Replacements in an antibody Fv against 2-iminobutanoate/2-iminopropanoate deaminase

The target was 2-iminobutanoate/2-iminopropanoate deaminase from Pseudomonadota: MERRFIEGTWQKKNRAFSPAVITKDGTTIWLAGHEAIHDDYGETLAGDFDAQTHQAFKLLTATLSETGGKLTNLVTMTVYILDARYGDNFIKIRKKYFENFPASALLTVSGFAHPDMMVEIQGIAVINDS

The starting Fv, numbered sequentially along each chain, was: VH: QVQLVESGGGVVQPGRSLRLSCAASGFNFDLYEMHWVRQAPGKGLEWVALINVIRPRFYYSDSVKGRFTISRDNSKNTLYLQLKSLRPDDTAVYYCVGRPFATGPNPLEHWGQGTLVTVSS VL: DIQMTQSPSSLSASIGDRVTITCRASRHISNRLNWYQHKPGRAPKLLIYEASKLKAGVPSRFSGSGSGTDFTFTISSLQPEDFATYYCQQYIYVPHAFGGGTKVDIK

Modelled complex:
């Protein structure tokens, strides 16, 4: 499996995404939206956007681990947030999880399936054939 | 290369305090859940405390609750343990442990070599 | 608090022997159990995670099995470097309790 990350402008690099990612061969993993309103110990994450973002990445990693993949196998993600004011928080956190950035759209929505949700991440990963 | 280096151990009288530090390098410290584990002489491993990645949440074993305080400074890549009201049974080697918050297929758990705390009456 | 009962507490074995260590949790912990090797003067070393998954670089003679409350750790053919103390640890409930340890000594 080959991957090539199209280099974006400095503005796009600063927002932690690639304008495009090219893949050839490999197994495609179609991911549902991932979100979390509780941490691993059952404590609520209501009102804590940064914590929900970290926990969503953890859940994505767990799902990808079941496929033999890892978070850096993401080719693209669509990110839904409750309020545009959280966009920079998401970008700061995303920068921590990737060296080569996936393609991305980051969208504000009017709500989610649960009133405590503040962020949801959906994407596509590509891994090597096993 | 990954390193966790503990410091601040030593000999101290009962009732006194110590502060242990753990300097981290070679990995993304901000994304690691950090723990302290200790081993008293001739005893097994005992989990002591953890501090989460997500808005610091703290958890302690009952043996140290109310006396020990775990903390971290992500800007310095450093984990701390404040040991107060020390007792002779707190004598142990204290290990710093990092576990990735988002665990992949091969967890990148890291252990320091430990620092000795001796509480002698 | 969750209790982790590890047995035996010690055993004597010869090079080439099959060694089996058990760990029992007082509550259901799914597969959230690690196995560690600990030698004096060294930090503990993770061998097995998620009850049965071998950490990269760990020899294949080490294995783990079990789920729920009953777990088994096996060394299929003991080597000279395997004389150590072995610990299980659960990581689903706080406190992340260790078992009492099993010292594996030369016979």

All structures and all gains or losses in binding were computed predictions, and none was checked by experiment.

Step 1. Heavy-chain F101Y + light-chain V94W was expected to be a weaker binder than the starting Fv, which remained the working design. Heavy-chain F101, in CDR-H3, had rested against target H54, Q55 and K58, all in a helix, and its backbone had hydrogen-bonded to K58. Light-chain V94, in CDR-L3, had met target Y41 in a loop. The variant could not be placed reliably on the target. An added hydroxyl or a much bulkier ring may have fitted poorly, but the two effects could not be separated.

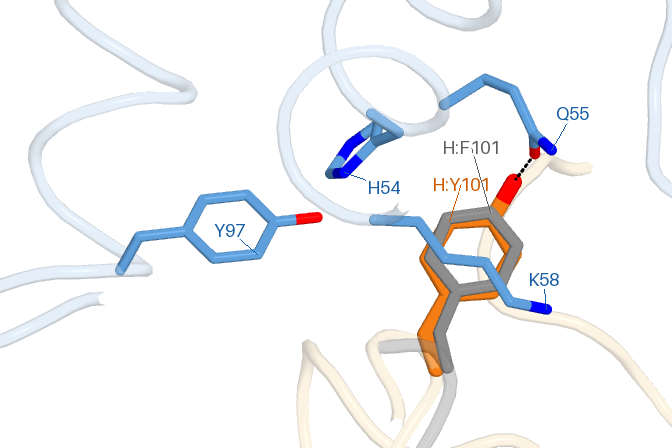
Heavy-chain F101Y is shown near target H54, Q55, K58 and Y97, with the old side chain gray, the new one orange and target residues blue. Throughout, dashed lines are the polar contacts of just the one model drawn; the text follows the consensus of the predictions, so the two can differ.

Step 2. With heavy-chain I54V + Y59F, both in CDR-H2, predicted binding was about the same, and neither replacement was kept. Heavy-chain I54 had touched target A51 and Q55, whereas the shorter valine reached only A51. Phenylalanine at heavy-chain 59 lay against target Y41 as tyrosine had. Neither the Q55 contact nor the tyrosine hydroxyl seemed to contribute much at this stage.

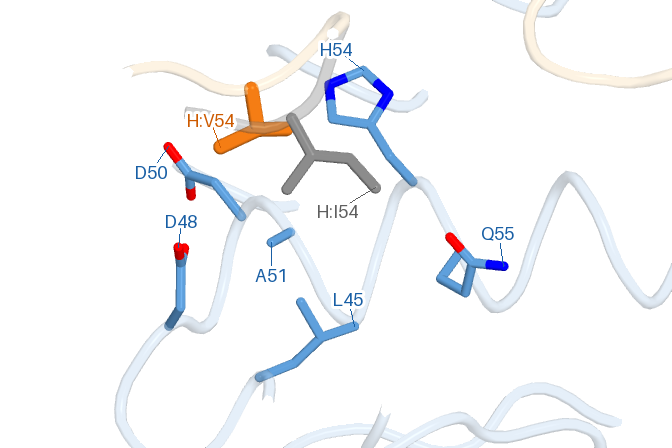
Heavy-chain I54V is shown with target L45, D48, D50, A51, H54 and Q55.

Step 3. A far weaker binder was expected from heavy-chain N28Q + L31N + R55S, so the working design stood. In CDR-H1, N28 had hydrogen-bonded to the backbone of target K96, and L31 had nestled against target K96 and Y97. In CDR-H2, R55 had formed a salt bridge with target D48. No dependable complex emerged. Losing both a hydrophobic contact and a charge pair was a plausible cause, though no one replacement could be blamed.

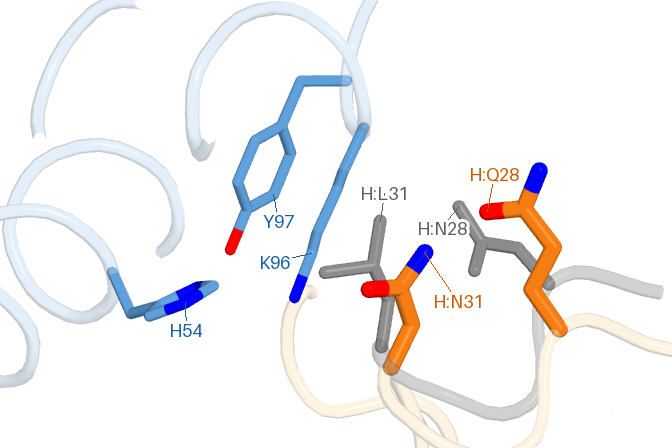
Heavy-chain L31N and N28Q appear beside target H54, K96 and Y97.

Step 4. Heavy-chain D30W + I54L + A102H was expected to bind much more weakly and was dropped. Heavy-chain D30 had paired with the positive charge of target K96, I54 had met target A51 and Q55, and A102 had sat against target K58 and T61. The variant's position on the target was uncertain. It removed a salt bridge, moved a side-chain branch and put rings in place of two small residues, any of which might have disturbed the fit.

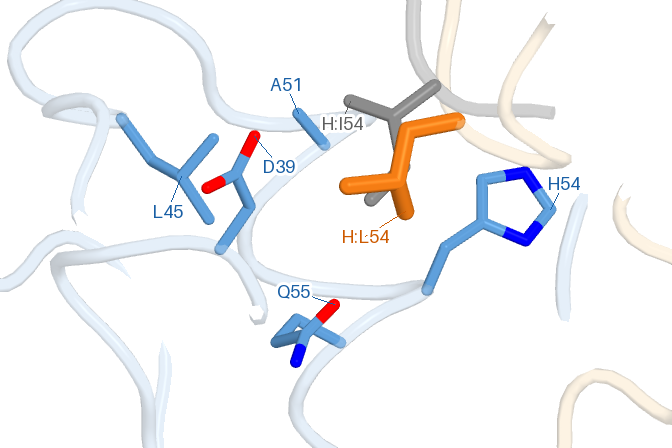
Heavy-chain I54L is drawn with target D39, L45, A51, H54 and Q55.

Step 5. Heavy-chain T103A + light-chain I92L was expected to be a stronger binder and became the working design. Heavy-chain T103 had only grazed target T61, and alanine grazed T61 and S65. Light-chain I92 had made no consistent contact, while leucine brushed target D40 and Y41. Such marginal contacts did not explain the gain.

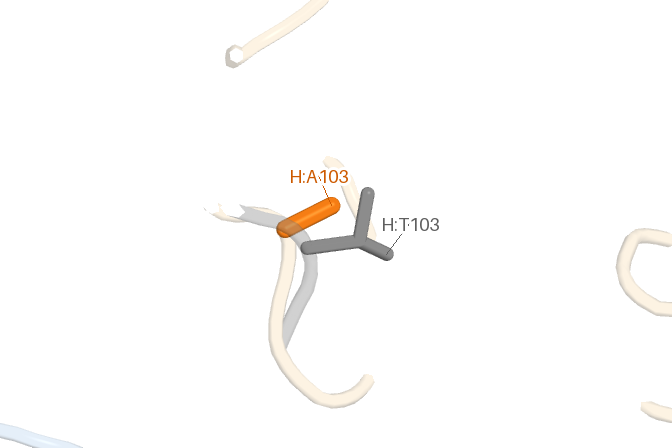
Heavy-chain T103A is shown with no target residue close enough to draw.

Step 6. Heavy-chain I54S alone gave what was expected to be a stronger binder, and it was carried forward. In the working design, isoleucine had pressed against target A51, H54 and Q55; serine retained only A51. Nearby, heavy-chain R57 gained contact with target L45 and a salt bridge to target D48. The gain came even though heavy-chain A102 lost target T61 and heavy-chain E33 approached the similarly charged target D40. A small polar residue may have let CDR-H2 settle against this acidic stretch in a way that valine had not. A side chain with more contacts was thus not necessarily the better choice.

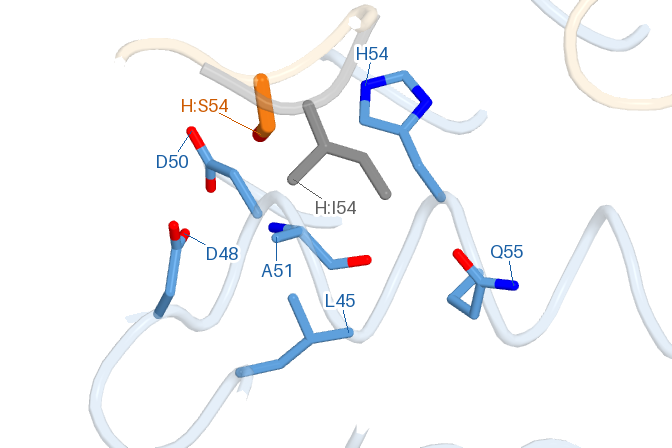
Heavy-chain I54S is shown among target L45, D48, D50, A51, H54 and Q55.

Step 7. Heavy-chain F101W was expected to bind about equally well, so phenylalanine stayed. Tryptophan kept the contacts with target H54, Q55 and K58 and also reached target Y97. A hydrogen bond to the backbone of target H54 took the place of the one to K58, while heavy-chain A102 shifted from target K58 to T61. The site evidently had room for a larger ring, but gains and losses seemed to cancel. Bulk at this position was therefore an unlikely explanation for step 1.

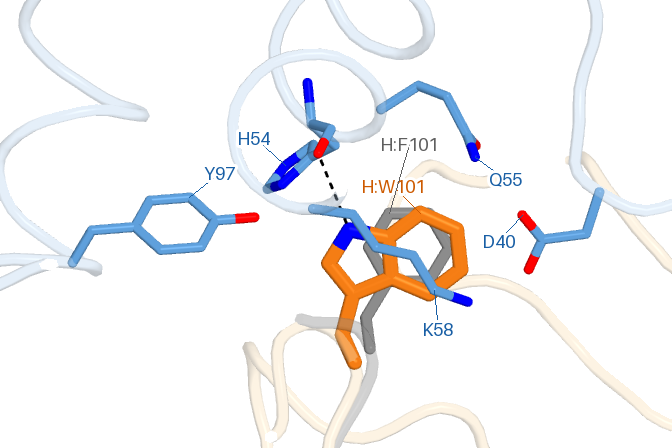
Heavy-chain F101W appears with target D40, H54, Q55, K58 and Y97.

Step 8. Heavy-chain N28K + D30E + P56T was expected to yield a stronger binder, and all three replacements entered the working design. Heavy-chain K28 preserved the hydrogen bond to the backbone of target K96, while E30 still lay against K96 but lacked the former salt bridge. Heavy-chain P56 had had no lasting contact, whereas threonine leaned on target D48 and hydrogen-bonded to it. Elsewhere, heavy-chain E33 gained a hydrogen bond to target Y41, and heavy-chain S54 drew away from target A51. Offering a hydroxyl to the D48 carboxylate was an attractive explanation, but that replacement was never tested alone.

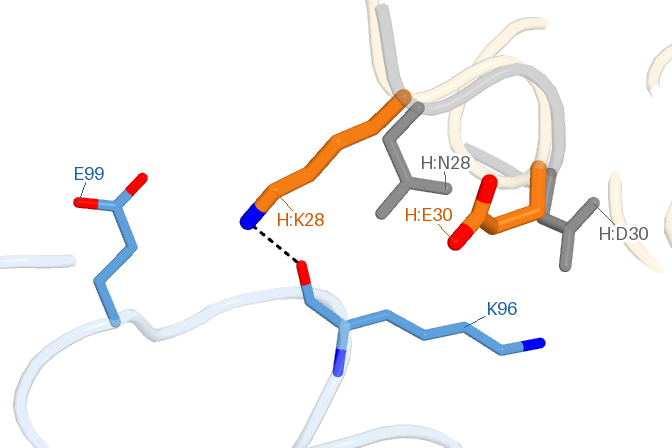
Heavy-chain N28K and D30E are drawn beside target K96 and E99.

Step 9. The combination of heavy-chain S54K + F101G + light-chain L92F was expected to be a far weaker binder and was set aside. Heavy-chain S54 had skimmed target D48, D50, A51 and H54, and light-chain L92 had skimmed target D40 and Y41. Heavy-chain F101 had supplied broad contact with target H54, Q55 and K58. The variant had no trustworthy placement. Glycine removed that ring and probably loosened CDR-H3, while the two larger side chains may have caused crowding.

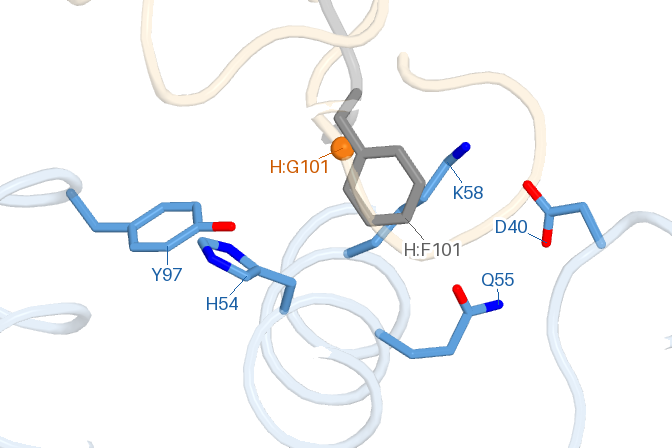
Heavy-chain F101G is shown with target D40, H54, Q55, K58 and Y97.

Step 10. For heavy-chain L31F + S54E, a much weaker binder was expected, leaving the working design unchanged. Heavy-chain L31 had fitted against target K96 and Y97, and S54 had lain close to target D48 and D50. The new contacts could not be modelled with confidence. Glutamate might have been repelled by those aspartates, and phenylalanine might have been too large for the leucine's place.

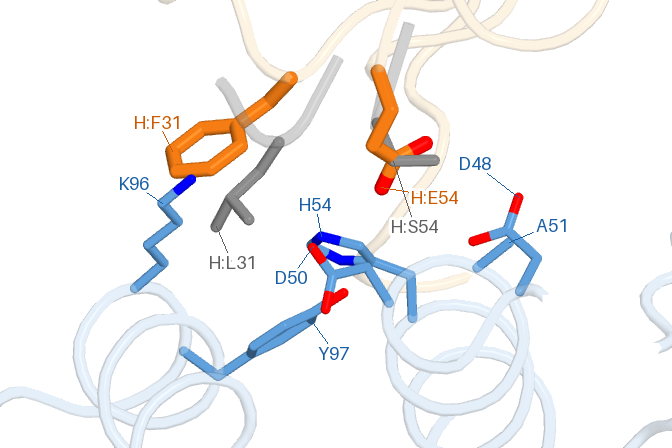
Heavy-chain S54E and L31F appear with target D48, D50, A51, H54, K96 and Y97.

Step 11. Heavy-chain L50W + R57N + P105S was expected to be far weaker as a binder and was not adopted. Heavy-chain L50 had contacted target Y41, and P105 had just reached target S65. Heavy-chain R57 had combined a hydrogen bond to the backbone of target T44 with the salt bridge to D48. The binding arrangement became uncertain. Asparagine lacks arginine's reach and charge, and tryptophan may have crowded Y41.

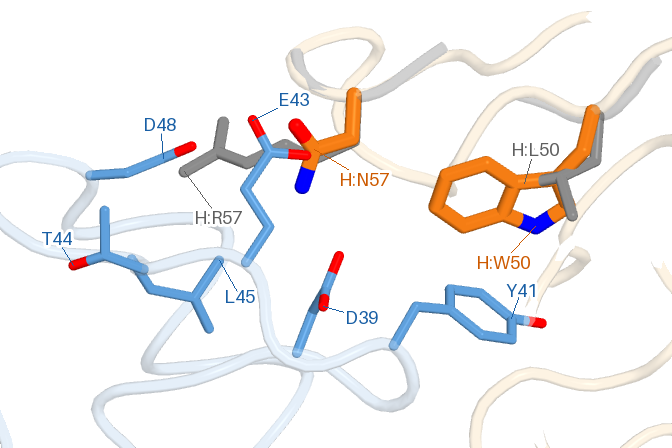
Heavy-chain R57N and L50W, laid onto the earlier design's pose, are shown with target D39, Y41, E43, T44, L45 and D48.

Step 12. A much weaker binder was expected with heavy-chain L50Q + P105T + light-chain V94M, and none was retained. Glutamine at heavy-chain 50 made only faint contact with target Y41, against which leucine had rested. Heavy-chain T105 lost the slight contact with target S65, while light-chain M94 still met Y41. Hydrogen bonds from heavy-chain E33 to target Y41 and from the heavy-chain F101 backbone to target K58 disappeared, although E33 also moved clear of target D40. The pattern suggested that Y41 was better served by a nonpolar neighbor at heavy-chain 50, without proving it.

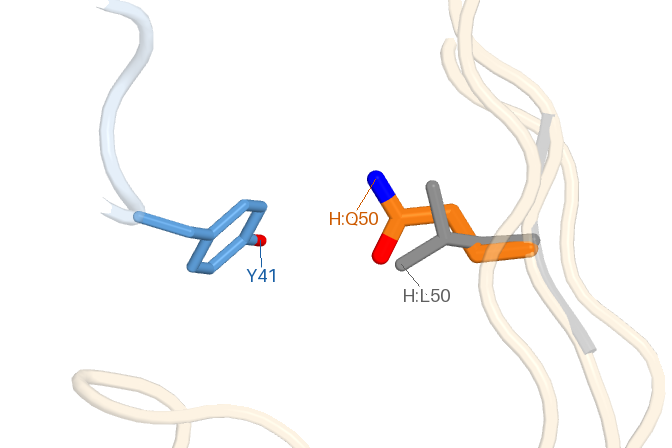
Heavy-chain L50Q is drawn next to target Y41.

Step 13. Heavy-chain L50R + R57Y + Y59W was expected to bind far more weakly, so the working design was kept. Heavy-chain L50 and Y59 had both flanked target Y41, with Y59 also hydrogen-bonding to target D39, and R57 had engaged target T44 and D48. No convincing complex was obtained. The variant put a charge beside Y41 and gave up both the positive partner for D48 and the hydroxyl near D39, so several causes were possible.

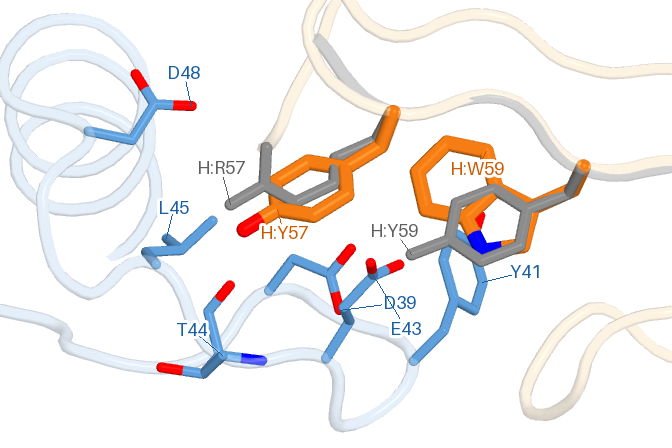
Heavy-chain R57Y and Y59W, laid onto the earlier design's pose, appear with target D39, Y41, E43, T44, L45 and D48.

Step 14. Heavy-chain P105S + light-chain Y93R + H96L was expected to be a stronger binder and became the working design. Heavy-chain S105 brushed target S65 as proline had, and light-chain R93 added a glancing contact with target G42 to the one with Y41. Light-chain L96 gave up histidine's hydrogen bond to target Y41 but stayed against that residue. Heavy-chain E33 gained close contact with target Y41, as did heavy-chain R57 with target D48. A snugger, less polar setting for Y41 may have helped, though the credit belonged to the set. The presence of P105S here also pointed to L50W or R57N as the likelier trouble in step 11.

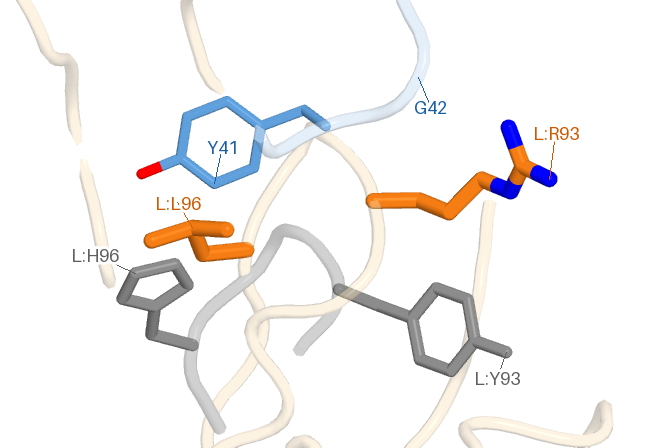
Light-chain H96L and Y93R are shown near target Y41 and G42.

The design from step 14 was the best overall and was expected to be a far stronger binder than the start. It carried heavy-chain N28K + D30E + I54S + P56T + T103A + P105S and light-chain I92L + Y93R + H96L.

Its sequence was: VH: QVQLVESGGGVVQPGRSLRLSCAASGFKFELYEMHWVRQAPGKGLEWVALINVSRTRFYYSDSVKGRFTISRDNSKNTLYLQLKSLRPDDTAVYYCVGRPFAAGSNPLEHWGQGTLVTVSS VL: DIQMTQSPSSLSASIGDRVTITCRASRHISNRLNWYQHKPGRAPKLLIYEASKLKAGVPSRFSGSGSGTDFTFTISSLQPEDFATYYCQQYLRVPLAFGGGTKVDIK

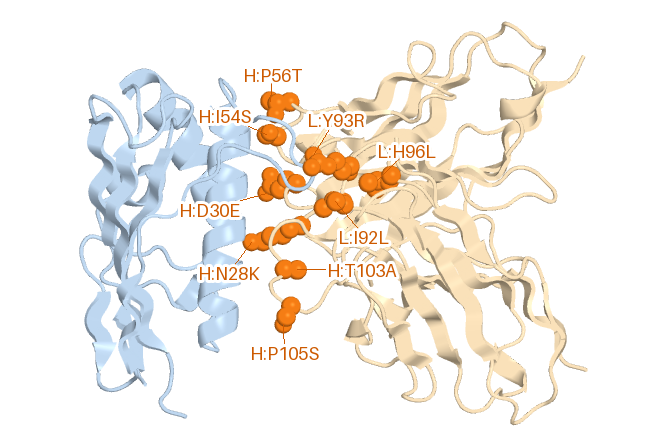
The whole final complex is shown with the target pale blue, the binder pale orange and side chains that differ from the start as orange spheres.

Against this target, the predictions favored surrounding target Y41 with moderately sized nonpolar residues, namely heavy-chain L50 and light-chain V94 and L96, with a hydrogen bond from heavy-chain E33. They favored positive or hydroxyl-bearing partners for the target's acidic residues: heavy-chain R57 and T56 for D48, Y59 for D39, and K28, which formed a salt bridge in the final model, for E99. Along target H54, Q55 and K58, either phenylalanine or tryptophan served at heavy-chain 101, next to the small A102, while heavy-chain L31 covered target K96 and Y97. The clearest single preference was for serine over isoleucine at heavy-chain 54.

The predictions disfavored variants with a long charged residue at heavy-chain 54, a bulky or polar one at 50, glycine at 101, or anything tried in place of L31 or R57. Those warnings all came from combined replacements, so they were less certain for any one position.